Designing an antibody Fv against a small heat shock protein

The target is a small heat shock protein, with this sequence: MTMFEKRRLMAEKMMEDMIKNMREMQKEFEKKISEYTENIPEKLNMDVIETDDQIIIKTDLPGVKKEDINIELTENTISISAVFEEEVEVQEANFVKKERKYGEARREMRLPEKIKVEEARAKFENGVLTVELPKVEVKKKQVLKVE

The starting Fv, with heavy (H:) and light (L:) chains each numbered sequentially: VH: DVQLQESGPSLVKPSQTLSLTCSVTGDSVTSDDWSWIRKFPGNRLEYMGYVSQIGNTYYNPSLKSRISITRDTSKNQYYLDLNSVTTEDTATYYCANYYGDYWGQGTLVTVSA VL: DIVLTQSPATLSVTPGNSVSLSCRASQSRRLGYHWYQQKSHESPRLLIKFAPVLESGIPSRFSGSGSGTDFTLSINSVETEDFGMYFCQQRLINKFTFGGGTKLEIK

In silico complex, binder last:
Amino acid sequence: MTMFEKRRLMAEKMMEDMIKNMREMQKEFEKKISEYTENIPEKLNMDVIETDDQIIIKTDLPGVKKEDINIELTENTISISAVFEEEVEVQEANFVKKERKYGEARREMRLPEKIKVEEARAKFENGVLTVELPKVEVKKKQVLKVE
Amino acid sequence: DVQLQESGPSLVKPSQTLSLTCSVTGDSVTSDDWSWIRKFPGNRLEYMGYVSQIGNTYYNPSLKSRISITRDTSKNQYYLDLNSVTTEDTATYYCANYYGDYWGQGTLVTVSA
Amino acid sequence: DIVLTQSPATLSVTPGNSVSLSCRASQSRRLGYHWYQQKSHESPRLLIKFAPVLESGIPSRFSGSGSGTDFTLSINSVETEDFGMYFCQQRLINKFTFGGGTKLEIK
């Protein structure tokens, strides 16, 4: 066993132990962490930006094709899913074989405000999905005088 | 251990609503997407739909006008309602999570006059 | 809509021999393919989630392969516990299709 192979095995064991300790120390997170680490692909990370008149959702989808993205809306929810392809290595007898695997990344969330579904827009550029969701109600700012 | 258990009537008359309950133990009904699947007498499987972690639903288009999937987070249960059944709805009904890591044992529902 | 055609409909085999079960999609899609086993009087069991990767606890005599429209579940040295129905499933986002199944039975 090479020095490189020993280092890799040690790093894998240390990572395994760290995950196990997190499970033991935070019972409520343990179930969620276990589900998260078993999903491949991982859940989508979504940045939510709220302005006075819009909710803007951004998520990075590097290597995803536009036609593989699905967005479903209600007045108060958004569901984004994407299909991606990854290369995995599989041990076959005495050699490593490269295979292709398709996975699904999915995220649903409730929106902080009601939106006009029919006026929503989405664009996908440079691996970033941007969804613009006009609000039904626009909050107004008020300037208070100090007396 | 996650366990799923179907319950409900084994016999339903045509034109009535088939109503089934899935009781989830060992996990929260808000921790996964929860599905209904049925197996017809000829060993054909049909995916019926799911309710998501936030309560949104997906329904098989062939059933969309007749199917409702709901949940009760306080009882840790989710439900199937299939309206206007016919003898063609006779099947074994299963509850399962989204990818089918966990399945109930199934319940045979016969639709007959 | 995608149709999954599984063949053969019934496959008779003597224990100890190897078999291959075919699943063919009507369209080539960049999708996850799944395989389920269902023995008589039992619930379905997930064998493969996102082929070719076996689920934990599934015996290594099972393997999945394929690309494009043609996918195969192989069982090396069939055991008596392996007899039953086998279903492939394709998942397009929010569309879920099962194949018609292959019955694996003793010769």
């Amino acid at each position: 066993m090479t020095m490189f192979e020993k280092r890799r095995l040690m790093a894998e064991k240390m990572m395994e132990d760290m995950i196990k300790n997190m499970r033991e120390m935070q019972k409520e997170f343990e179930k969620k962490i276990s589900e998260y680490t078993e999903n491949i692909p991982e859940k989508l990370n979504m940045d939510v930006i709220e302005t006075d008149d819009q909710i803007i959702i951004k998520t990075d989808l590097p290597g995803v094709k536009k036609e593989d993205i699905n967005i479903e809306l209600t007045e108060n929810t958004i569901s984004i899913s994407a299909v991606f392809e990854e290369e995995v290595e599989v041990q076959e007898a005495n050699f490593v074989k490269k295979e292709r695997k398709y996975g699904e990344a999915r995220r649903e969330m409730r929106l902080p405000e009601k939106i006009k579904v029919e006026e929503a827009r989405a664009k996908f550029e440079n691996g970033v999905l941007t969804v613009e969701l006009p609000k039904v109600e626009v909050k107004k700012k008020q300037v208070l005088k100090v007396e | 251990d996650v366990q799923l258990q179907e319950s409900g009537p084994s016999l339903v008359k045509p034109s009535q609503t088939l109503s089934l309950t899935c009781s989830v133990t060992g996990d929260s009904v808000t921790s996964d997407d929860w599905s209904w699947i049925r197996k017809f007498p000829g060993n054909r499987l049909e995916y019926m739909g799911y309710v998501s972690q936030i309560g949104n639903t997906y329904y098989n288009p062939s059933l969309k006008s007749r199917i409702s999937i709901t949940r009760d987070t306080s009882k840790n249960q989710y439900y199937l309602d299939l309206n206007s059944v016919t003898t063609e709805d006779t099947a074994t009904y299963y509850c399962a999570n989204y990818y089918g890591d966990y399945w109930g044992q199934g319940t045979l529902v016969t639709v007959s006059a | 809509d995608i149709v999954l055609t599984q063949s053969p409909a019934t496959l008779s085999v003597t224990p100890g021999n190897s078999v291959s079960l075919s699943c063919r999609a009507s369209q080539s899609r960049r999708l996850g393919y799944h395989w389920y086993q269902q023995k008589s009087h039992e619930s379905p069991r997930l064998l493969i989630k996102f082929a070719p990767v076996l689920e934990s606890g599934i015996p290594s005599r099972f393997s999945g392969s394929g690309s494009g429209t043609d996918f195969t579940l192989s069982i090396n040295s069939v055991e008596t516990e392996d007899f039953g129905m086998y279903f492939c499933q394709q998942r397009l986002i929010n569309k879920f299709t099962f194949g018609g199944g292959t019955k694996l039975e003793i010769k």

All complexes here were modeled, and the binding outcomes are predictions rather than measurements.

The first step paired L:R30M in CDR-L1 with L:P52Y in CDR-L2. The arginine formed salt bridges with the target's D68 and E85 and lay against Y102, close to the like-charged K65, while the proline touched E99. The predicted result was a setback. No reliable binding mode emerged, perhaps because methionine cannot pair with the two acids, though the tyrosine may share the blame.

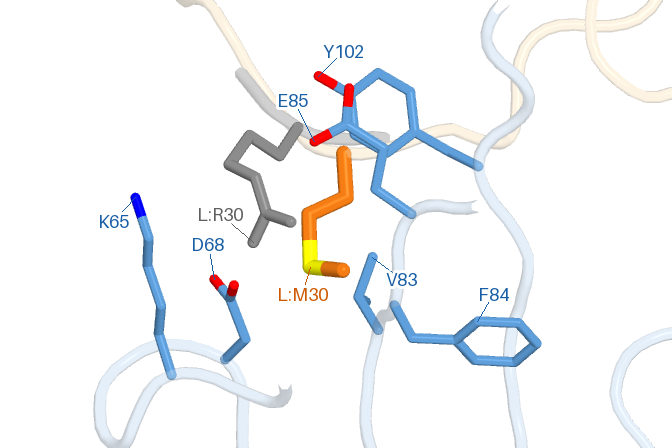
L:R30M, overlaid on the earlier pose near target D68, E85 and Y102, with the old side chain gray, the new one orange and target residues blue. Throughout, dashed lines are the polar contacts of just the one model drawn; the text follows the consensus of the predictions, so the two can differ.

Step two combined L:R30N with L:F50I, replacing the same arginine and a CDR-L2 ring that lay along the target strand from K101 to E104. Modeled binding regressed from the starting design. The Fv again found no convincing placement. Both L:R30 replacements removed the positive charge, suggesting that it mattered, but neither was tested alone.

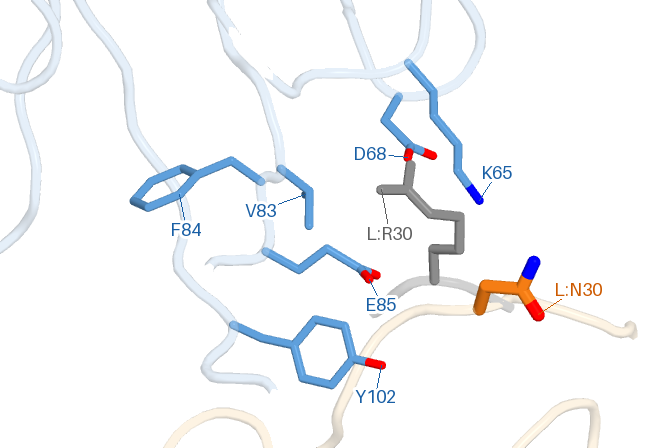
L:R30N near target K65, D68, E85 and Y102.

Step three was H:D33F in CDR-H1, where the aspartate made a salt bridge with the target's R106 but sat near the acidic E108. In terms of predicted binding, this was a step backward. The pose became uncertain, so at this stage the interface may have depended on that salt bridge.

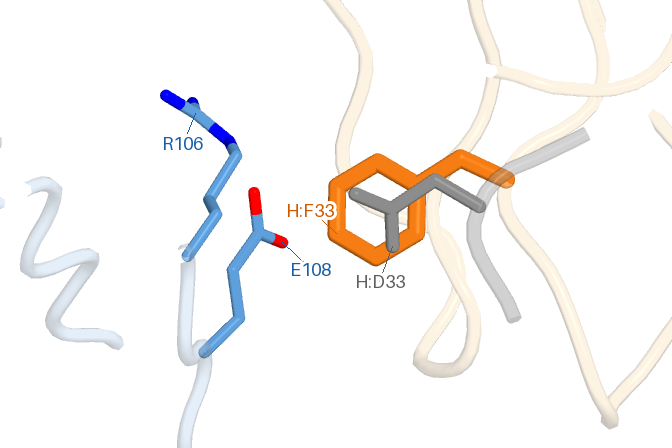
H:D33F beside target R106 and E108.

Step four, H:Q53E, changed a CDR-H2 glutamine that hydrogen bonded to the target's K43. The prediction came out neutral, and the starting design stayed the current lead. Glutamate made a salt bridge with the same lysine, probably trading one polar contact for another of similar worth.

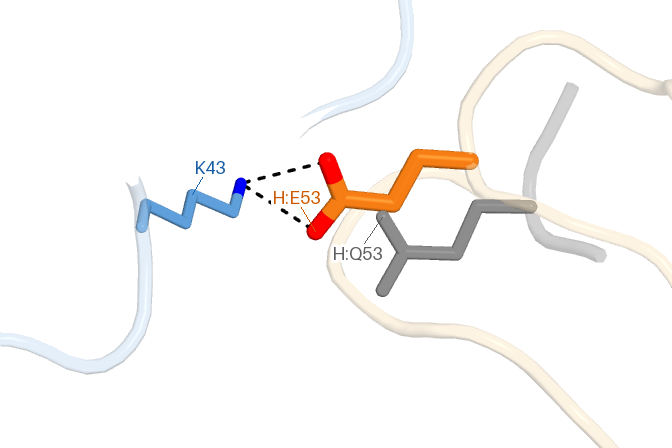
H:Q53E beside target K43.

Step five joined H:Y99S in CDR-H3 with L:P52H. The tyrosine hydrogen bonded to the target's E104, and the proline rested on the target's E99. The pair was predicted to fall behind the current lead. It gave no dependable pose to inspect. Serine may be too short to reach E104, or the light-chain loop may have needed proline's rigidity.

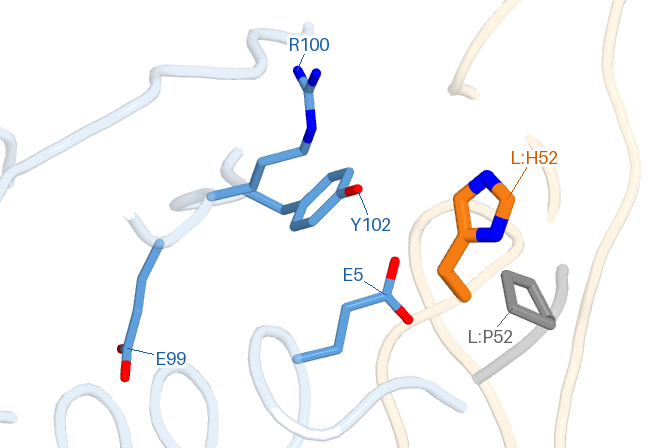
L:P52H near target E99, R100 and Y102.

Step six made H:Y98F and L:V53D, at residues that leaned on the target's R106 and K101, respectively. For computed binding, it was a loss. The complex could not be modeled with confidence, leaving it unclear whether the missing hydroxyl or the added charge was responsible.

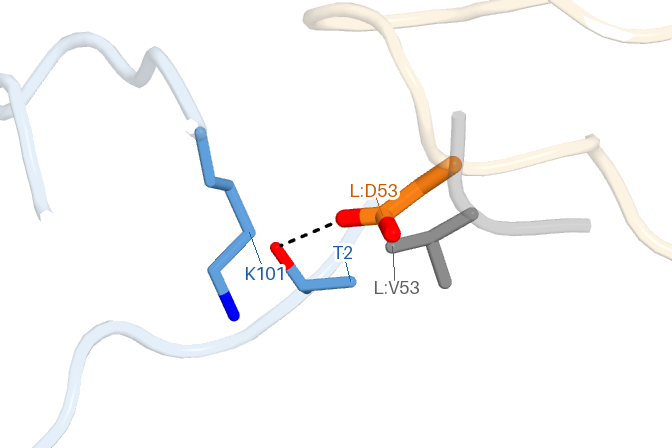
L:V53D near target T2 and K101.

Step seven was L:I93F in CDR-L3, where isoleucine touched only the target's N70. The prediction was an improvement, and this became the current lead. Phenylalanine spread across D68, I69, N70, S81 and V83. The broad ring probably covered strand surface that isoleucine had left open, including the hydrophobic V83.

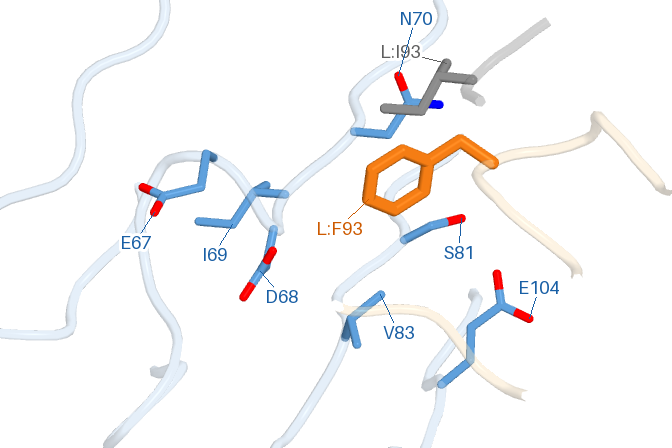
L:I93F among target D68, I69, N70, S81 and V83.

Step eight paired L:F50S with L:N94S. The phenylalanine covered the target's Y102, G103 and E104, and the CDR-L3 asparagine hydrogen bonded to E72. Modeled binding regressed from the current lead. L:S50 made a hydrogen bond to the Y102 backbone, L:S94 merely grazed R106, and H:Y99 lost its bond to E104. One new hydrogen bond apparently could not repay the lost ring packing and polar contacts.

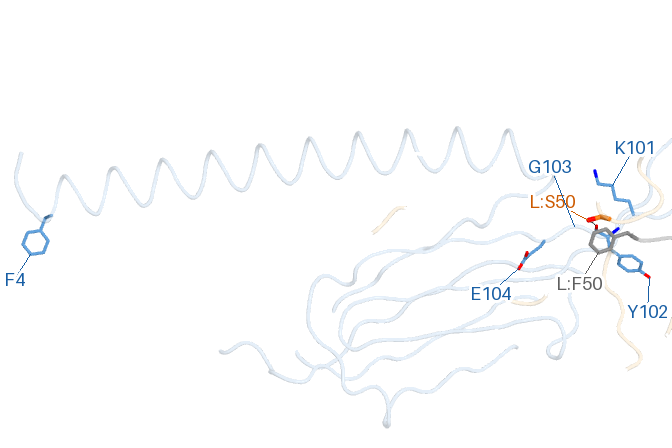
L:F50S along target K101, Y102, G103 and E104.

Step nine combined H:S52G in CDR-H2 with H:Y99S, removing hydroxyls that bonded to the target's E108 and E104, respectively. In terms of predicted binding, this was a large step backward. No trustworthy pose remained. Losing two anchors on the same strand is a plausible cause, though their shares cannot be separated.

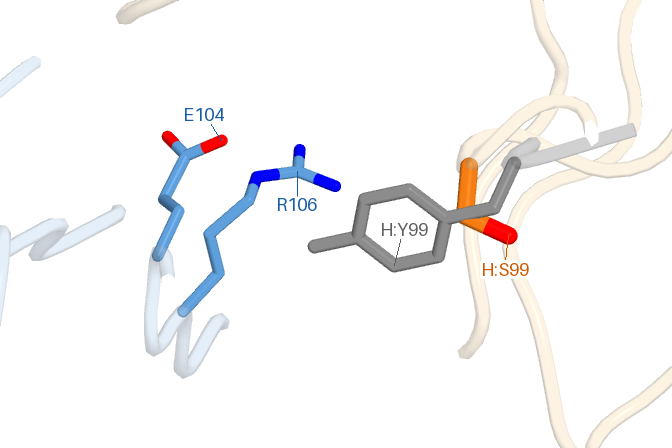
H:Y99S near target E104 and R106.

Step ten made H:I54L and L:L92R. The CDR-H2 isoleucine touched the target's T77 and E108 and bonded through its backbone to R110, while the CDR-L3 leucine had no consistent contact. The predicted outcome was a gain, and both were carried forward. H:L54 lay along E108, M109 and R110, and L:R92 formed a salt bridge with D68 and a hydrogen bond to the E67 backbone. Elsewhere, H:Y58 lost a hydrogen bond to E108. A positive charge beside that acidic loop is an appealing explanation, but the leucine may also have contributed.

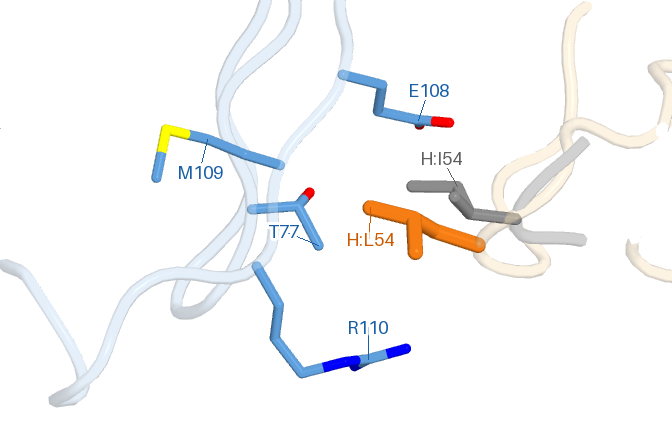
H:I54L beside target T77, E108, M109 and R110.

Step eleven, H:Y58F, took the hydroxyl off a CDR-H2 tyrosine that now rested against the target's E72. Computed binding was essentially unchanged, so the current lead stood. Phenylalanine made no lasting contact, which suggests that the tyrosine had been adding little.

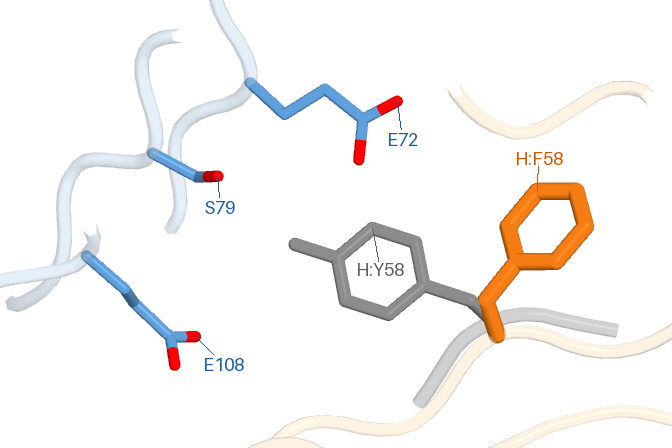
H:Y58F near target E72, S79 and E108.

Step twelve paired L:G32L in CDR-L1 with L:V53T. The glycine only brushed the target's Y102, and the valine had no stable contact in this design. For predicted binding, it was neither a gain nor a loss, and neither replacement was kept. Leucine reached V83, Y102, G103 and E104, threonine grazed K101, and L:R30 stopped packing against K65. The contacts do not explain why the added coverage brought no benefit.

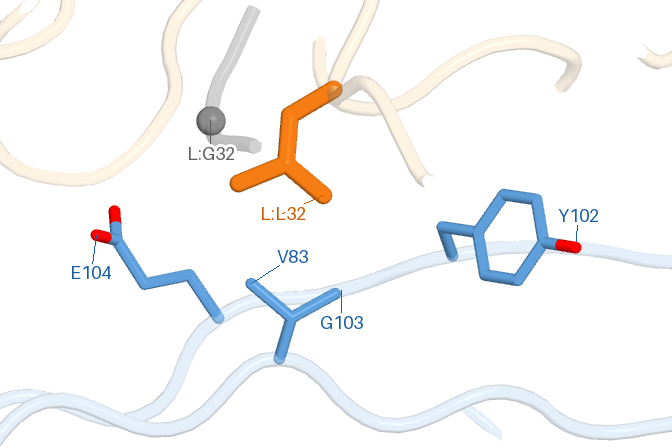
L:G32L beside target V83, Y102, G103 and E104.

Step thirteen revisited H:D33F, this time with L:L31G in CDR-L1. The aspartate still paired with the target's R106 near E108, and the leucine scarcely touched Y102. The prediction was an improvement, making this the current lead. H:F33 packed against R106 and E108, while L:G31 lightly touched V83 and Y102. H:Q53 gained a backbone hydrogen bond to E108, and H:Y58 left E72.

The ring removed a like-charge pairing and could lie on the long side chains of both target residues. Yet the same replacement had been a setback in step three. Perhaps the contacts gained since then made the salt bridge dispensable, or the glycine let the Fv settle differently, so phenylalanine alone cannot take the credit.

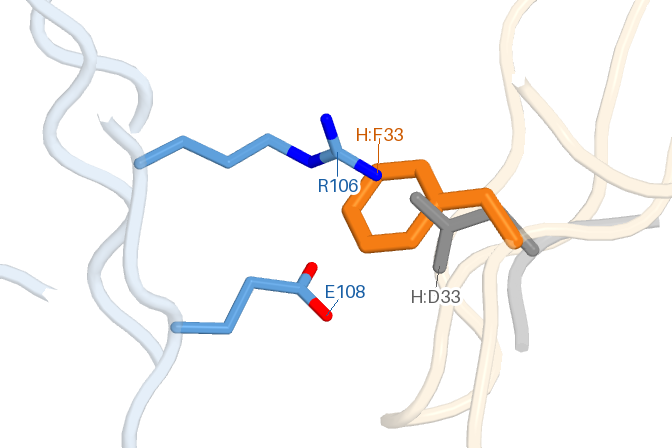
H:D33F against target R106 and E108.

Step fourteen was L:V53L, at a valine that was again touching the target's K101. Modeled binding stayed level with the current lead, which was retained. Leucine kept K101 and also reached V88, but this spot seems to offer little reward for extra bulk.

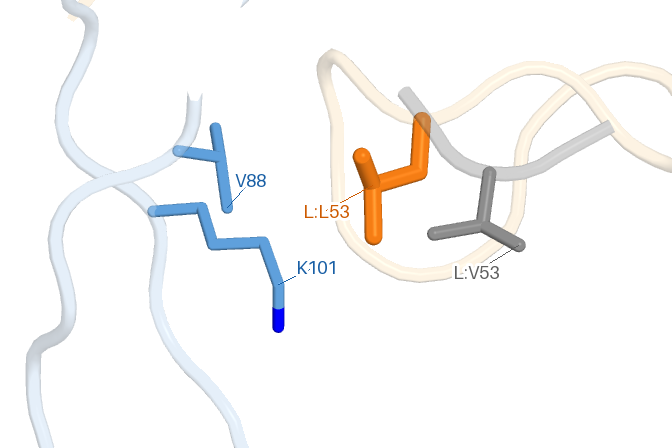
L:V53L beside target V88 and K101.

The best design overall came from step thirteen and carried H:D33F, H:I54L, L:L31G, L:L92R and L:I93F. It had a confidently modeled interface and was predicted to bind far better than the start.

Its sequence: VH: DVQLQESGPSLVKPSQTLSLTCSVTGDSVTSDFWSWIRKFPGNRLEYMGYVSQLGNTYYNPSLKSRISITRDTSKNQYYLDLNSVTTEDTATYYCANYYGDYWGQGTLVTVSA VL: DIVLTQSPATLSVTPGNSVSLSCRASQSRRGGYHWYQQKSHESPRLLIKFAPVLESGIPSRFSGSGSGTDFTLSINSVETEDFGMYFCQQRRFNKFTFGGGTKLEIK

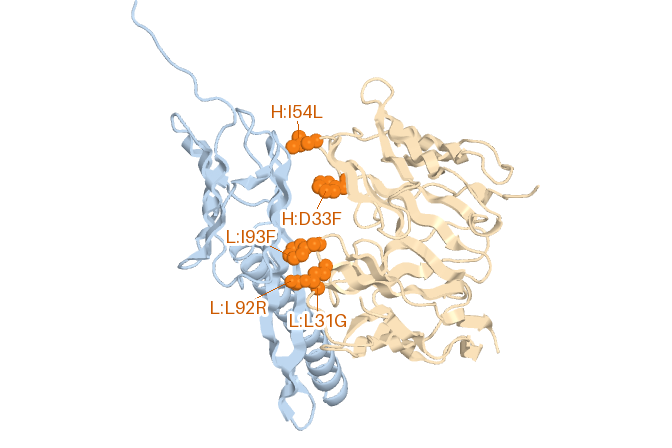
The final complex, with the target pale blue, the binder pale orange and side chains that differ from the start as orange spheres.

For this target, the predictions favor a binder that covers the exposed strands with rings and meets the acidic loop with positive charge. That means arginines at L:30, facing the target's E67, D68 and E85, and at L:92, facing E67 and D68. It also means aromatic side chains at L:93, over N70, S81 and V83, and at L:50, over Y102 to E104. The clearest evidence is for L:F93, the only gain made by a single replacement.

On the heavy chain, the favored design laid H:L54 along the target's E108 to R110 and H:Y98 against R106. H:F33 covered R106 and E108, but was favored only in the company of the other retained replacements. Polar side chains supplied the hydrogen bonds, from H:S52 to E108, H:Y99 to E104, H:N56 to T77 and L:N94 to E72.

The models argue against stripping the charge from L:R30, shrinking L:F50 or H:Y99, removing the polar groups of H:S52 or L:N94, and putting bulky rings in place of L:P52, although all of those replacements were tested only in pairs. Adding a salt bridge at H:53 or more packing at L:32 or L:53 brought no predicted gain, so an extra contact was not enough by itself.